Designing a minibinder against a spider ribonuclease H

The target is a protein annotated as ribonuclease H from the spider Araneus ventricosus, and the sequence used may be just one domain of it. The binding site is an extended surface of helices and neighbouring loops, and the binder is a 64-residue minibinder with two helices and a short tail. All structures and binding effects described here come from computation, with none measured in a laboratory.

Target sequence: MGRSDEHNNIVDSVALDTNVNIKNIASDIKFLSFPEQITNADFEVYTDGSRMEDETGFSVCTFQNNQNIDNFLYKLKSHNSVFQAEMAAIRHAANWAAKNNYKINIHTDSLSSIMALKSAHSRSQFVNNSKQDLYLAKNLVGLSWVKAHVGIPGNEWADQQAKQAICSGEELDIPAPRSYLNRKVKAYIIHAWTEYWNRYNSASGIRVRGFIGSVCPKFLVHNKILIFFLSGHGPFPQYLHRFKKLNSPLCVCGQVGDADHYTFFCSLTKNYHLTKPADAHKRAWFSNLLNNKQAIGKMSESFRVSFELCETLTRSGDP

Starting binder sequence: DDEEEEDEKKLKSFENALVDKILEKSKAKSEEERELVKKELEKINSELLKFMKNTLFPRLEDYY

This is the structural model for those sequences.
């Protein structure tokens, strides 16, 4: 299995939303403004997006004289976000108004969509295309926020229709958002790390897996003392003997000098001992150790003692 | 600590580099452009694996 094959599997063959250069966006589109409401609107339009499990849909529901006239239902792909559904609904309403020269008031419970449309800083091609469509309809469209789930009839209807769109809406292709790509890249990195971790079957690898059950960012252990303890590789007679830096694996106390010895048992580190966990509790014990500065400090003192003793043994044993 | 923060920043840098290059690949309009971006992706992935081996795993296996 080659390296190129691994990175080619990060994202399925899915069209991706792209970045725009903010400098290339026309000022009128970048600094888009629109009223909350316009007078004498032909329609009040309620929009909503909904996501259930891995399925996403949106609705555009038109009202006249407080009666529902039409409902436009669309189904998106599993890689799309609810934000995209909410924005697409607003975009659809604006396009509908522009095509028919209707004056409309758009009502959405998506504050994030309104904020994105008002922002001059979005680099998303999808968002900037939506802003362009709103700009082309600016003299026809009011856009207001409504509070979700407080019984506003048009908003409640649009919510129900967005859920229905998941089942029966017309399919619509919208490129996958940056958040989808970020999630896939993170999963790829964790997977590559896990594959390497699982193939590493040295004695120290077996020891480390006794204390760490899975690969995740919180176990990126950079503390030198914790690395010495986890690996058994440090200023310890057993380790130095294995690499021929000492003639014996024994501590001056007479017992094998490994990380466990100095951390839990050695008479010369008695003031710094930690309580050794039972085998069944090693992983929980180590997870708690990561956040226990006092315990790490004791371990550091134990390993300082071991370091000093190893220096003495090296000088006396090595001509 | 400061070293932990630097390594977390390095991991984030790899994430961002991969994202940027995957986006470049999706925008490529010729086979020549796609192949060039593919080589850059391979380089980023090779550097990531080297980082994992030399910084995180060798510390656990061969530290001294």
């Amino acid at each position: 299995m080659g390296r190129s094959d691994e990175h080619n599997n990060i994202v399925d063959s899915v069209a991706l939303d792209t970045n725009v250069n903010i400098k290339n966006i026309a000022s009128d589109i970048k600094f888009l403004s629109f009223p909350e409401q316009i007078t004498n609107a032909d329609f009040e339009v309620y929009t909503d997006g909904s996501r259930m499990e891995d399925e996403t849909g949106f609705s555009v529901c038109t009202f006249q004289n407080n009666q529902n006239i039409d409902n436009f239902l669309y189904k998106l792909k599993s890689h799309n976000s609810v934000f995209q559904a909410e924005m697409a609904a607003i975009r659809h309403a604006a396009n509908w108004a522009a095509k028919n020269n209707y004056k409309i008031n758009i009502h959405t419970d998506s504050l994030s969509s309104i904020m994105a449309l008002k922002s001059a800083h979005s680099r998303s091609q999808f968002v900037n295309n939506s802003k362009q469509d709103l700009y082309l309809a600016k003299n026809l469209v009011g856009l207001s926020w409504v509070k979700a789930h407080v019984g506003i009839p048009g908003n409640e209807w649009a919510d129900q229709q967005a859920k229905q769109a998941i089942c029966s809406g017309e399919e619509l292709d919208i490129p996958a958002p940056r958040s989808y790509l970020n999630r896939k890249v993170k999963a790829y990195i964790i997977h590559a790390w896990t594959e390497y971790w699982n193939r590493y079957n040295s004695a120290s690898g077996i020891r480390v897996r006794g204390f760490i059950g899975s690969v995740c960012p919180k176990f990126l252990v950079h503390n030198k003392i914790l690395i010495f303890f986890l690996s058994g590789h440090g200023p310890f007679p057993q380790y130095l003997h294995r690499f021929k830096k000492l003639n014996s694996p024994l501590c001056v106390c007479g017992q094998v000098g490994d990380a466990d010895h100095y951390t839990f048992f050695c008479s010369l580190t008695k003031n710094y001992h930690l309580t050794k966990p039972a085998d069944a509790h090693k992983r929980a014990w180590f997870s708690n150790l990561l956040n226990n500065k006092q315990a790490i400090g004791k371990m550091s003192e134990s390993f300082r003692v071991s370091f000093e003793l190893c220096e003495t043994l090296t000088r006396s044993g090595d001509p | 600590d400061d070293e932990e923060e630097e390594d977390e920043k390095k991991l984030k840098s790899f994430e961002n580099a991969l994202v940027d290059k995957i986006l470049e690949k999706s925008k490529a309009k010729s086979e020549e452009e796609r192949e060039l971006v593919k080589k850059e992706l391979e380089k980023i992935n090779s550097e990531l694996l080297k980082f994992m081996k030399n910084t995180l795993f060798p510390r656990l296996e061969d530290y001294y």

Each round alters the parent, meaning the best design so far, and is compared with it. Substitutions are always in the binder, and they carry forward only when a round yields a new parent.

Q: Asp62, in the binder's tail, only grazes target Tyr239. What does Asp62→Asn do?

A: The ranking is essentially unchanged, so the parent stays. Asn62 brushes target His233 instead. With so little contact either way, the charge here seems to matter little.

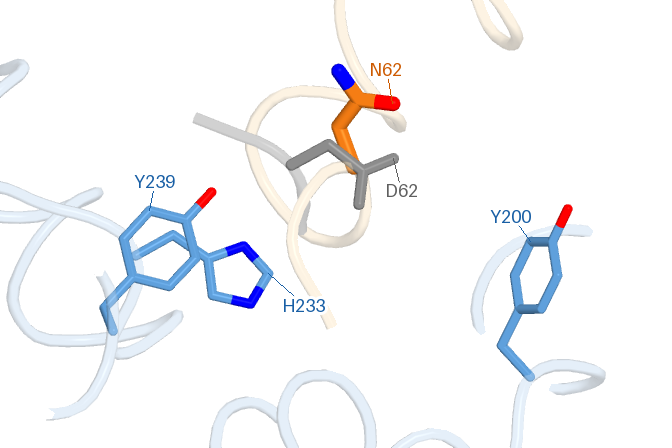
Asp62→Asn near target Tyr200, His233 and Tyr239, with the old side chain gray, the new one orange and target residues blue. Each close-up shows one of several predicted models, with close polar atoms joined by dashes; the text follows the consensus of the predictions, so the two can differ.

Q: Binder Glu4 rests on target His222, Lys12 lies near the like-charged target Lys186, Leu49 has no steady partner, and Arg59 grazes target Ile227. How do Glu4→Asp, Lys12→Leu, Leu49→Ile and Arg59→Glu fare together?

A: Predicted affinity holds about level, and the set is dropped. Asp4 keeps its contact, Leu12 and Ile49 have no steady partners, and Glu59 skims target Tyr239. The pose shifts, giving binder Glu3 a salt bridge to target Lys224 but separating binder Phe57 from target Trp197. Gains and losses may cancel.

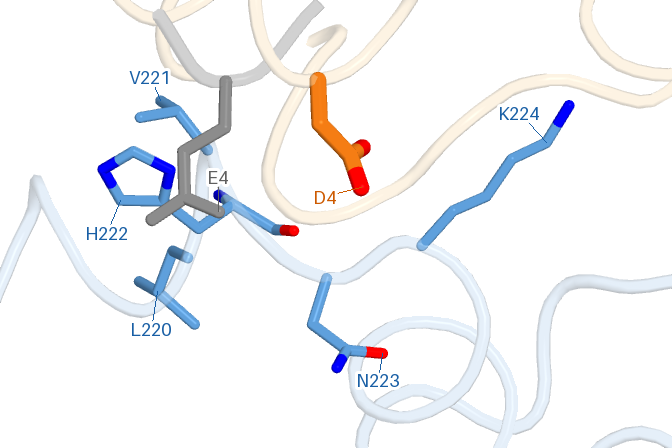
Glu4→Asp beside target residues Leu220 to Lys224, including His222.

Q: Leu18, on the binder's first helix, packs against target Val185 and Ile189. What follows from Leu18→Tyr?

A: The variant ranks worse and is discarded. Tyr18 keeps Val185 and reaches target His7 and Tyr188, but both it and binder Glu15 lose Ile189. This aliphatic patch probably suits leucine's shape better than a long, flat ring.

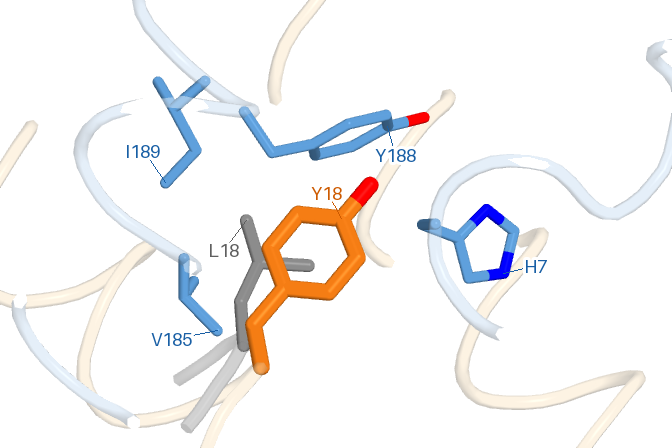
Leu18→Tyr among target His7, Val185, Tyr188 and Ile189.

Q: On the binder's second helix, Glu42 touches target Ser4 and His7. How does Glu42→Leu compare?

A: It ranks about the same and is not kept. Leu42 makes no steady contact, which suggests that the glutamate's contacts at this polar edge contribute little.

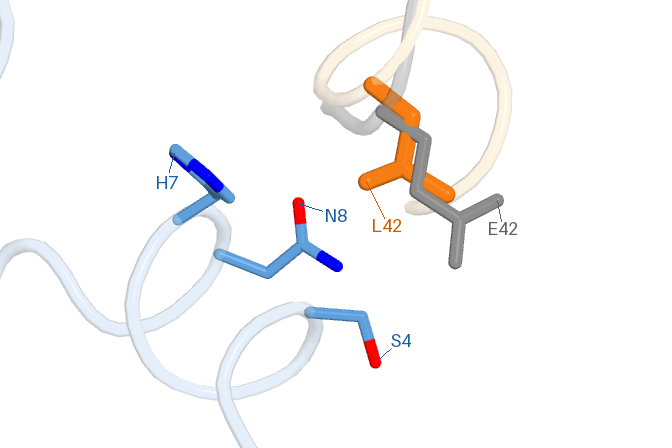
Glu42→Leu near target Ser4, His7 and Asn8.

Q: Ser46, one turn farther along, has no steady partner on the target. What is the effect of Ser46→Tyr?

A: Predicted affinity barely moves, and serine stays. Tyr46 finds no steady partner either, so the added ring apparently has nothing to bury itself against.

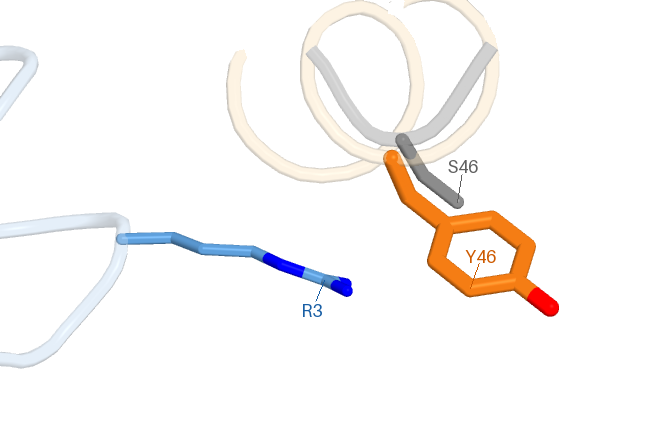
Ser46→Tyr with target Arg3.

Q: Leu23, on the binder's first helix, lies against target Leu16 and Leu181. What happens with Leu23→Lys?

A: The design ranks far worse and is rejected. No reliable pose emerges, so the lysine's contacts are unknown. A plausible cause is the cost of putting a charge against two leucines, where it would be partly cut off from water.

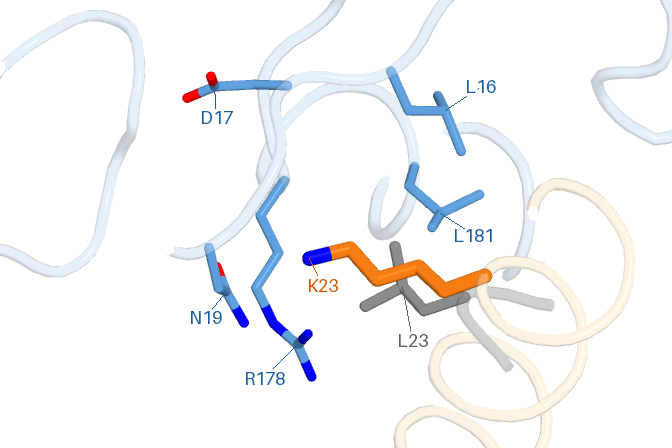
Leu23→Lys with target Leu16, Asp17, Asn19, Arg178 and Leu181.

Q: Binder Glu15 packs against target Lys186 and Ile189. Where does Glu15→Ser leave the design?

A: Predicted affinity decreases, and glutamate is retained. The modelled pose is too uncertain to interpret. Serine may be too short to cover the same surface, and it gives up a negative charge near a lysine.

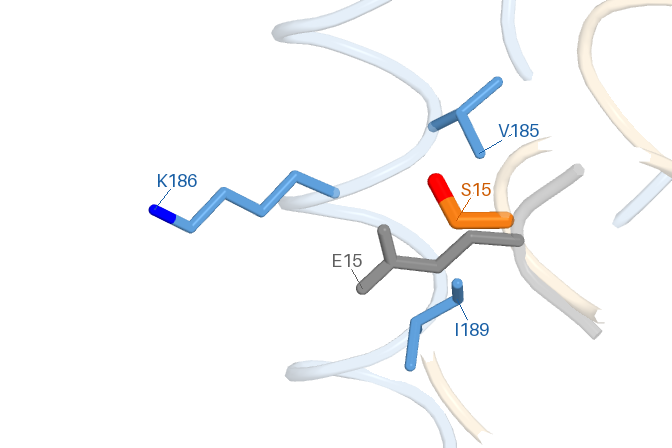
Glu15→Ser beside target Val185, Lys186 and Ile189.

Q: Binder Val19 contacts target Arg178, Leu181 and Val185. What comes of Val19→Ala?

A: Predicted affinity increases, and this becomes the parent. Ala19 touches only Leu181, while binder Ile22 gains target Val11. Alanine favors helices and may let this one settle more comfortably. A salt bridge from binder Asp20 to target Arg178 also appears, but it turns up in several unsuccessful rounds too, so it is unlikely to be the whole explanation.

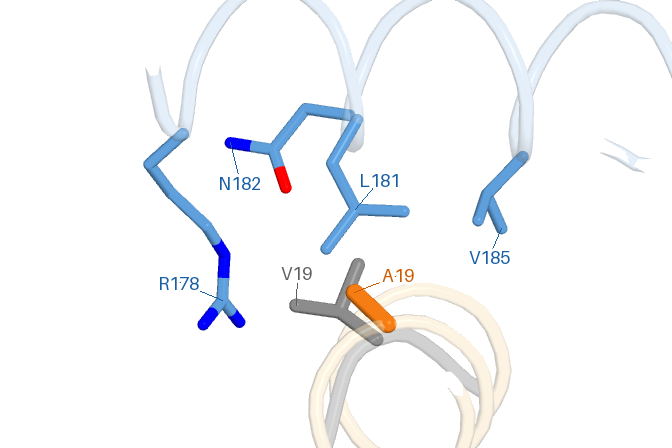
Val19→Ala facing target Arg178, Leu181, Asn182 and Val185.

Q: Binder Ile22 sits against target Ile10, Val11 and Leu181. How does Ile22→Trp fare?

A: Predicted affinity decreases sharply, so isoleucine stays. Trp22 keeps those partners and adds target Asn8 and Asn9, while distant binder Arg59 loses target Ile227. The large ring probably overfills the space and disturbs how the binder sits, despite touching more residues.

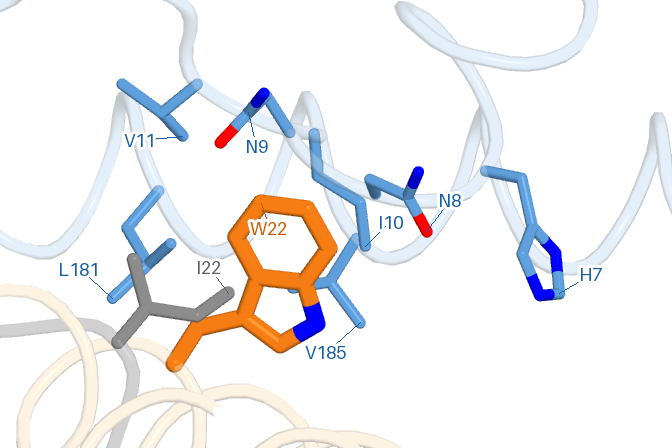
Ile22→Trp with target His7 through Val11, Leu181 and Val185.

Q: Glu61, at the end of the binder's second helix, rests on target Tyr200 and hydrogen-bonds to it. What does Glu61→Phe change?

A: The ranking stays much as it is, and so does the parent. Phe61 packs against target Trp197, Ser204, Gly205 and Val208, but the hydrogen bond is gone and binder Phe57 loses Tyr200. This looks like an even trade.

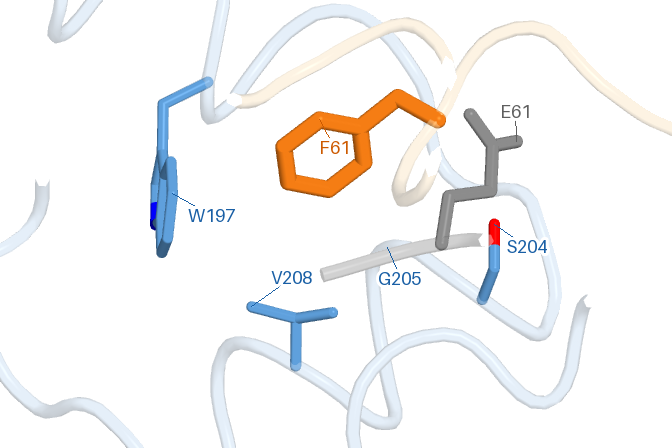
Glu61→Phe near target Trp197, Ser204, Gly205 and Val208, with the old binder laid onto the new pose.

Q: Binder Ala19 touches target Leu181. What is the result of Ala19→Ile?

A: The substitution is predicted to destabilize the complex and is dropped. Ile19 contacts target Arg178, Leu181, Asn182 and Val185, but binder Ile22 loses target Val11 and binder Leu23 swaps target Thr18 for Leu181. Valine and isoleucine both branch next to the backbone and both trail alanine, suggesting that such bulk fits poorly here.

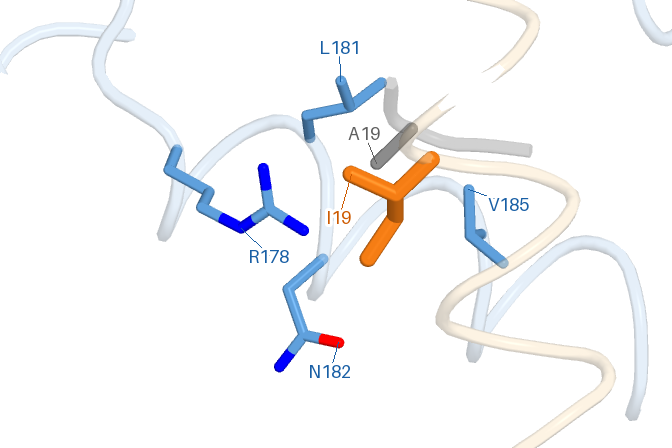
Ala19→Ile facing target Arg178, Leu181, Asn182 and Val185.

Q: Tyr63, in the binder's tail, leans on target Phe228. How does Tyr63→Leu rank?

A: It comes out about even and is not adopted. Leu63 makes only glancing contact with target Ser231, His233 and Tyr239, so the aromatic pairing appears dispensable.

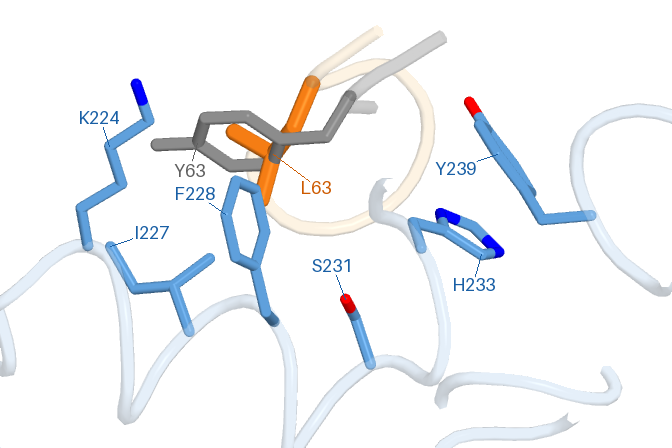
Tyr63→Leu near target Phe228, Ser231, His233 and Tyr239.

Q: Leu41, on the binder's second helix, packs against target His7. What follows from Leu41→Phe?

A: The substitution is predicted to stabilize the complex and is carried forward. Phe41 keeps His7 and reaches target Ile10, probably filling hydrophobic space that leucine leaves open. Elsewhere, binder Asn16 gains a hydrogen bond to target Asn182, binder Glu15 meets target Val185, and binder Lys38 meets His7.

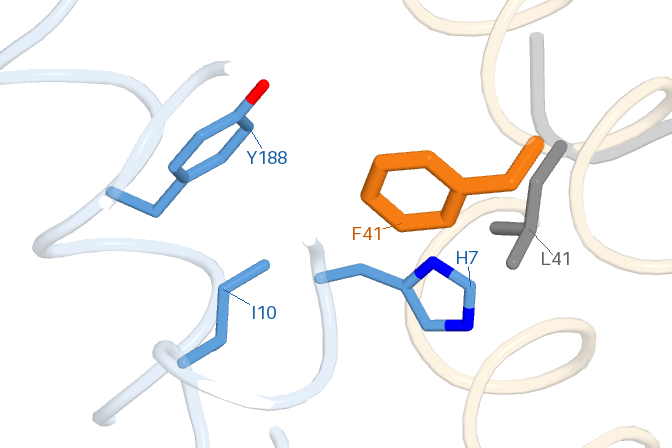
Leu41→Phe with target His7, Ile10 and Tyr188.

Q: Binder Glu3 and Lys12 graze target His222 and Asn182, respectively. Binder Phe41 packs against target His7 and Ile10, and binder Leu56 against target Trp193 and Trp197. What do Glu3→Asp, Lys12→Arg, Phe41→Tyr and Leu56→Tyr do together?

A: The combination ranks far worse, and none of it is kept. The pose shifts, leaving Asp3 and Arg12 without steady partners. Tyr41 merely brushes target Tyr188, and Tyr56 trades the tryptophans for target Phe219 and Leu220. Binder Asn16 also loses its hydrogen bond. Disrupted hydrophobic packing is a likely cause, though no single substitution can be blamed.

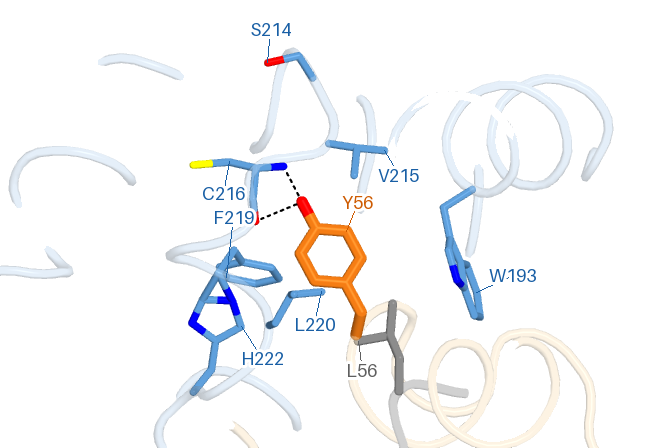
Leu56→Tyr near target Trp193, Phe219, Leu220 and His222.

Q: Binder Leu49 grazes target Ala192, and binder Met52 packs against target Ile189 and Trp193. Binder Leu60 contacts target Val208 and Ile227, and binder Tyr64 contacts target Tyr239 and Leu240. How do Leu49→His, Met52→Phe, Leu60→Phe and Tyr64→Phe fare as a set?

A: The design ranks better, and all four enter the parent. His49 only skims target Arg3 and Ala192, while Phe52 lies against target Ala192, Trp193 and Tyr196. Phe60 keeps both partners, and its backbone hydrogen-bonds to target His233. Phe64 adds target Lys245. Nonpolar rings plausibly suit this aromatic, hydrophobic stretch, but the gain belongs to the group.

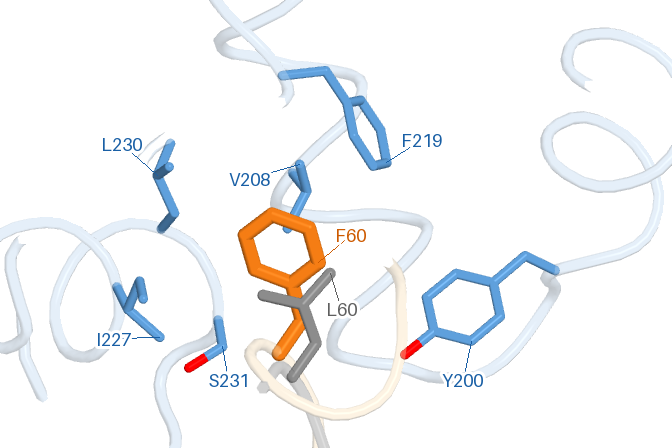
Leu60→Phe among target Tyr200, Val208, Phe219, Ile227 and Leu230.

Q: Leu11, on the binder's first helix, packs against target Trp193 and Leu220. What happens with Leu11→Tyr?

A: Predicted affinity decreases, so leucine remains. Tyr11 keeps Leu220 but exchanges Trp193 for target Ile189. Binder Asp7 loses Leu220, and binder Glu15 loses its hydrogen bond to target Asn182. The larger ring may nudge the helix out of place.

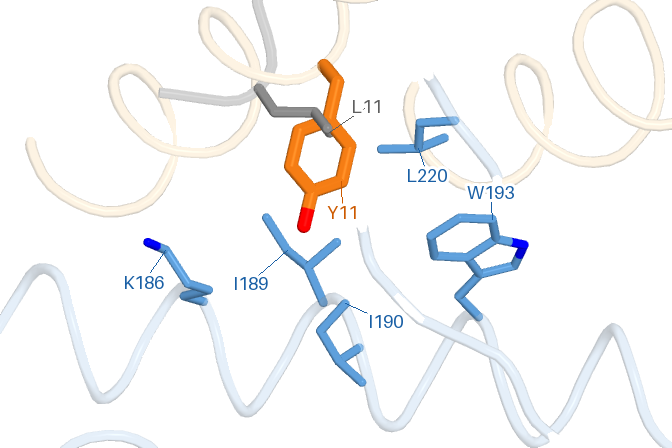
Leu11→Tyr with target Lys186, Ile189, Ile190, Trp193 and Leu220.

Q: Binder Glu4 touches target Leu220 and His222, and binder Glu15 hydrogen-bonds to target Asn182 and touches Val185. Binder Leu48 rests on target Ile189, and binder Phe57 on target Trp193, Tyr196, Trp197 and Tyr200. What comes of Glu4→Asp, Glu15→Gln, Leu48→Arg and Phe57→Tyr?

A: The set ranks worse and is discarded. Asp4 loses Leu220 but hydrogen-bonds to the His222 backbone, Gln15 moves to target Lys186 and Ile189, and Arg48 stays on Ile189. Tyr57 keeps only Trp197 and Tyr200. Thinner aromatic packing and the loss of hydrogen bonds from binder positions 15 and 16 to Asn182 may both contribute, but their effects cannot be separated.

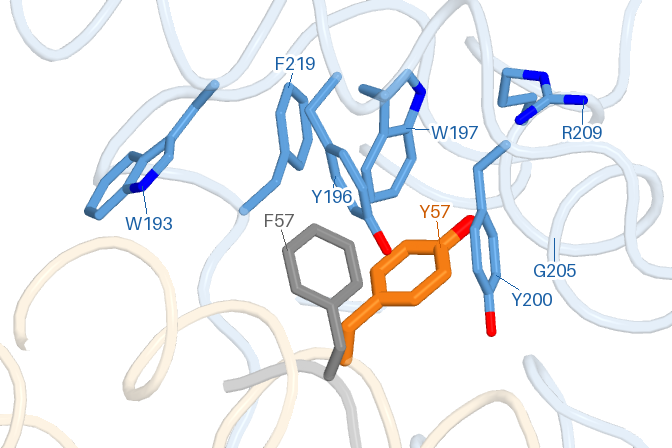
Phe57→Tyr among target Trp193, Tyr196, Trp197 and Tyr200.

The best design overall carries Val19→Ala, Leu41→Phe, Leu49→His, Met52→Phe, Leu60→Phe and Tyr64→Phe. It ranks far better than the starting binder, and its interface is predicted with confidence.

Final binder sequence: DDEEEEDEKKLKSFENALADKILEKSKAKSEEERELVKKEFEKINSELHKFFKNTLFPRFEDYF

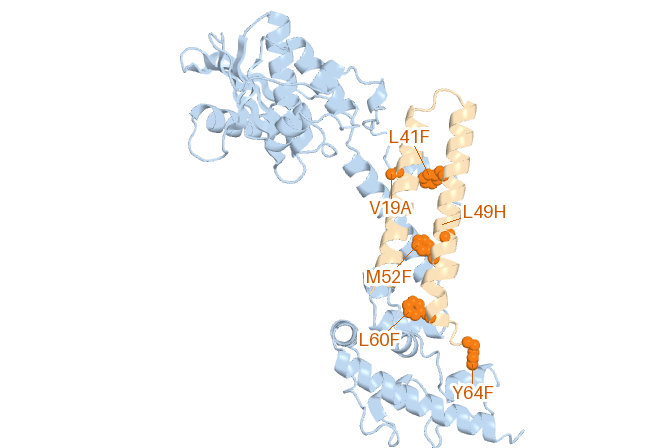
The final complex, with the target pale blue, the binder pale orange and the side chains that differ from the start shown as orange spheres.

On the binder's first helix, the predictions favor moderately sized aliphatic side chains: Leu11 against target Trp193 and Leu220, Leu18 against target Val185 and Ile189, Ile22 against target Ile10 and Leu181, and Leu23 against target Leu16. Position 19 does best with a small alanine, and position 15 with glutamate, which hydrogen-bonds to target Asn182 in the final model.

On the second helix and tail, they favor phenylalanine at 41, against target His7 and Ile10. The best design also sets Phe52, Leu56 and Phe57 on the aromatic patch around target Trp193, Phe60 on target Val208 and Ile227, and Phe64 on target Tyr239 and Leu240, though these positions are tested only in groups. Binder positions 42, 46, 61, 62 and 63 tolerate the substitutions tried without gaining from them.

The predictions argue against large rings at binder positions 11, 18 and 22, branched bulk at 19, serine at 15 and lysine at 23. On this target, they favor a side chain that fits its space over one that simply touches more residues.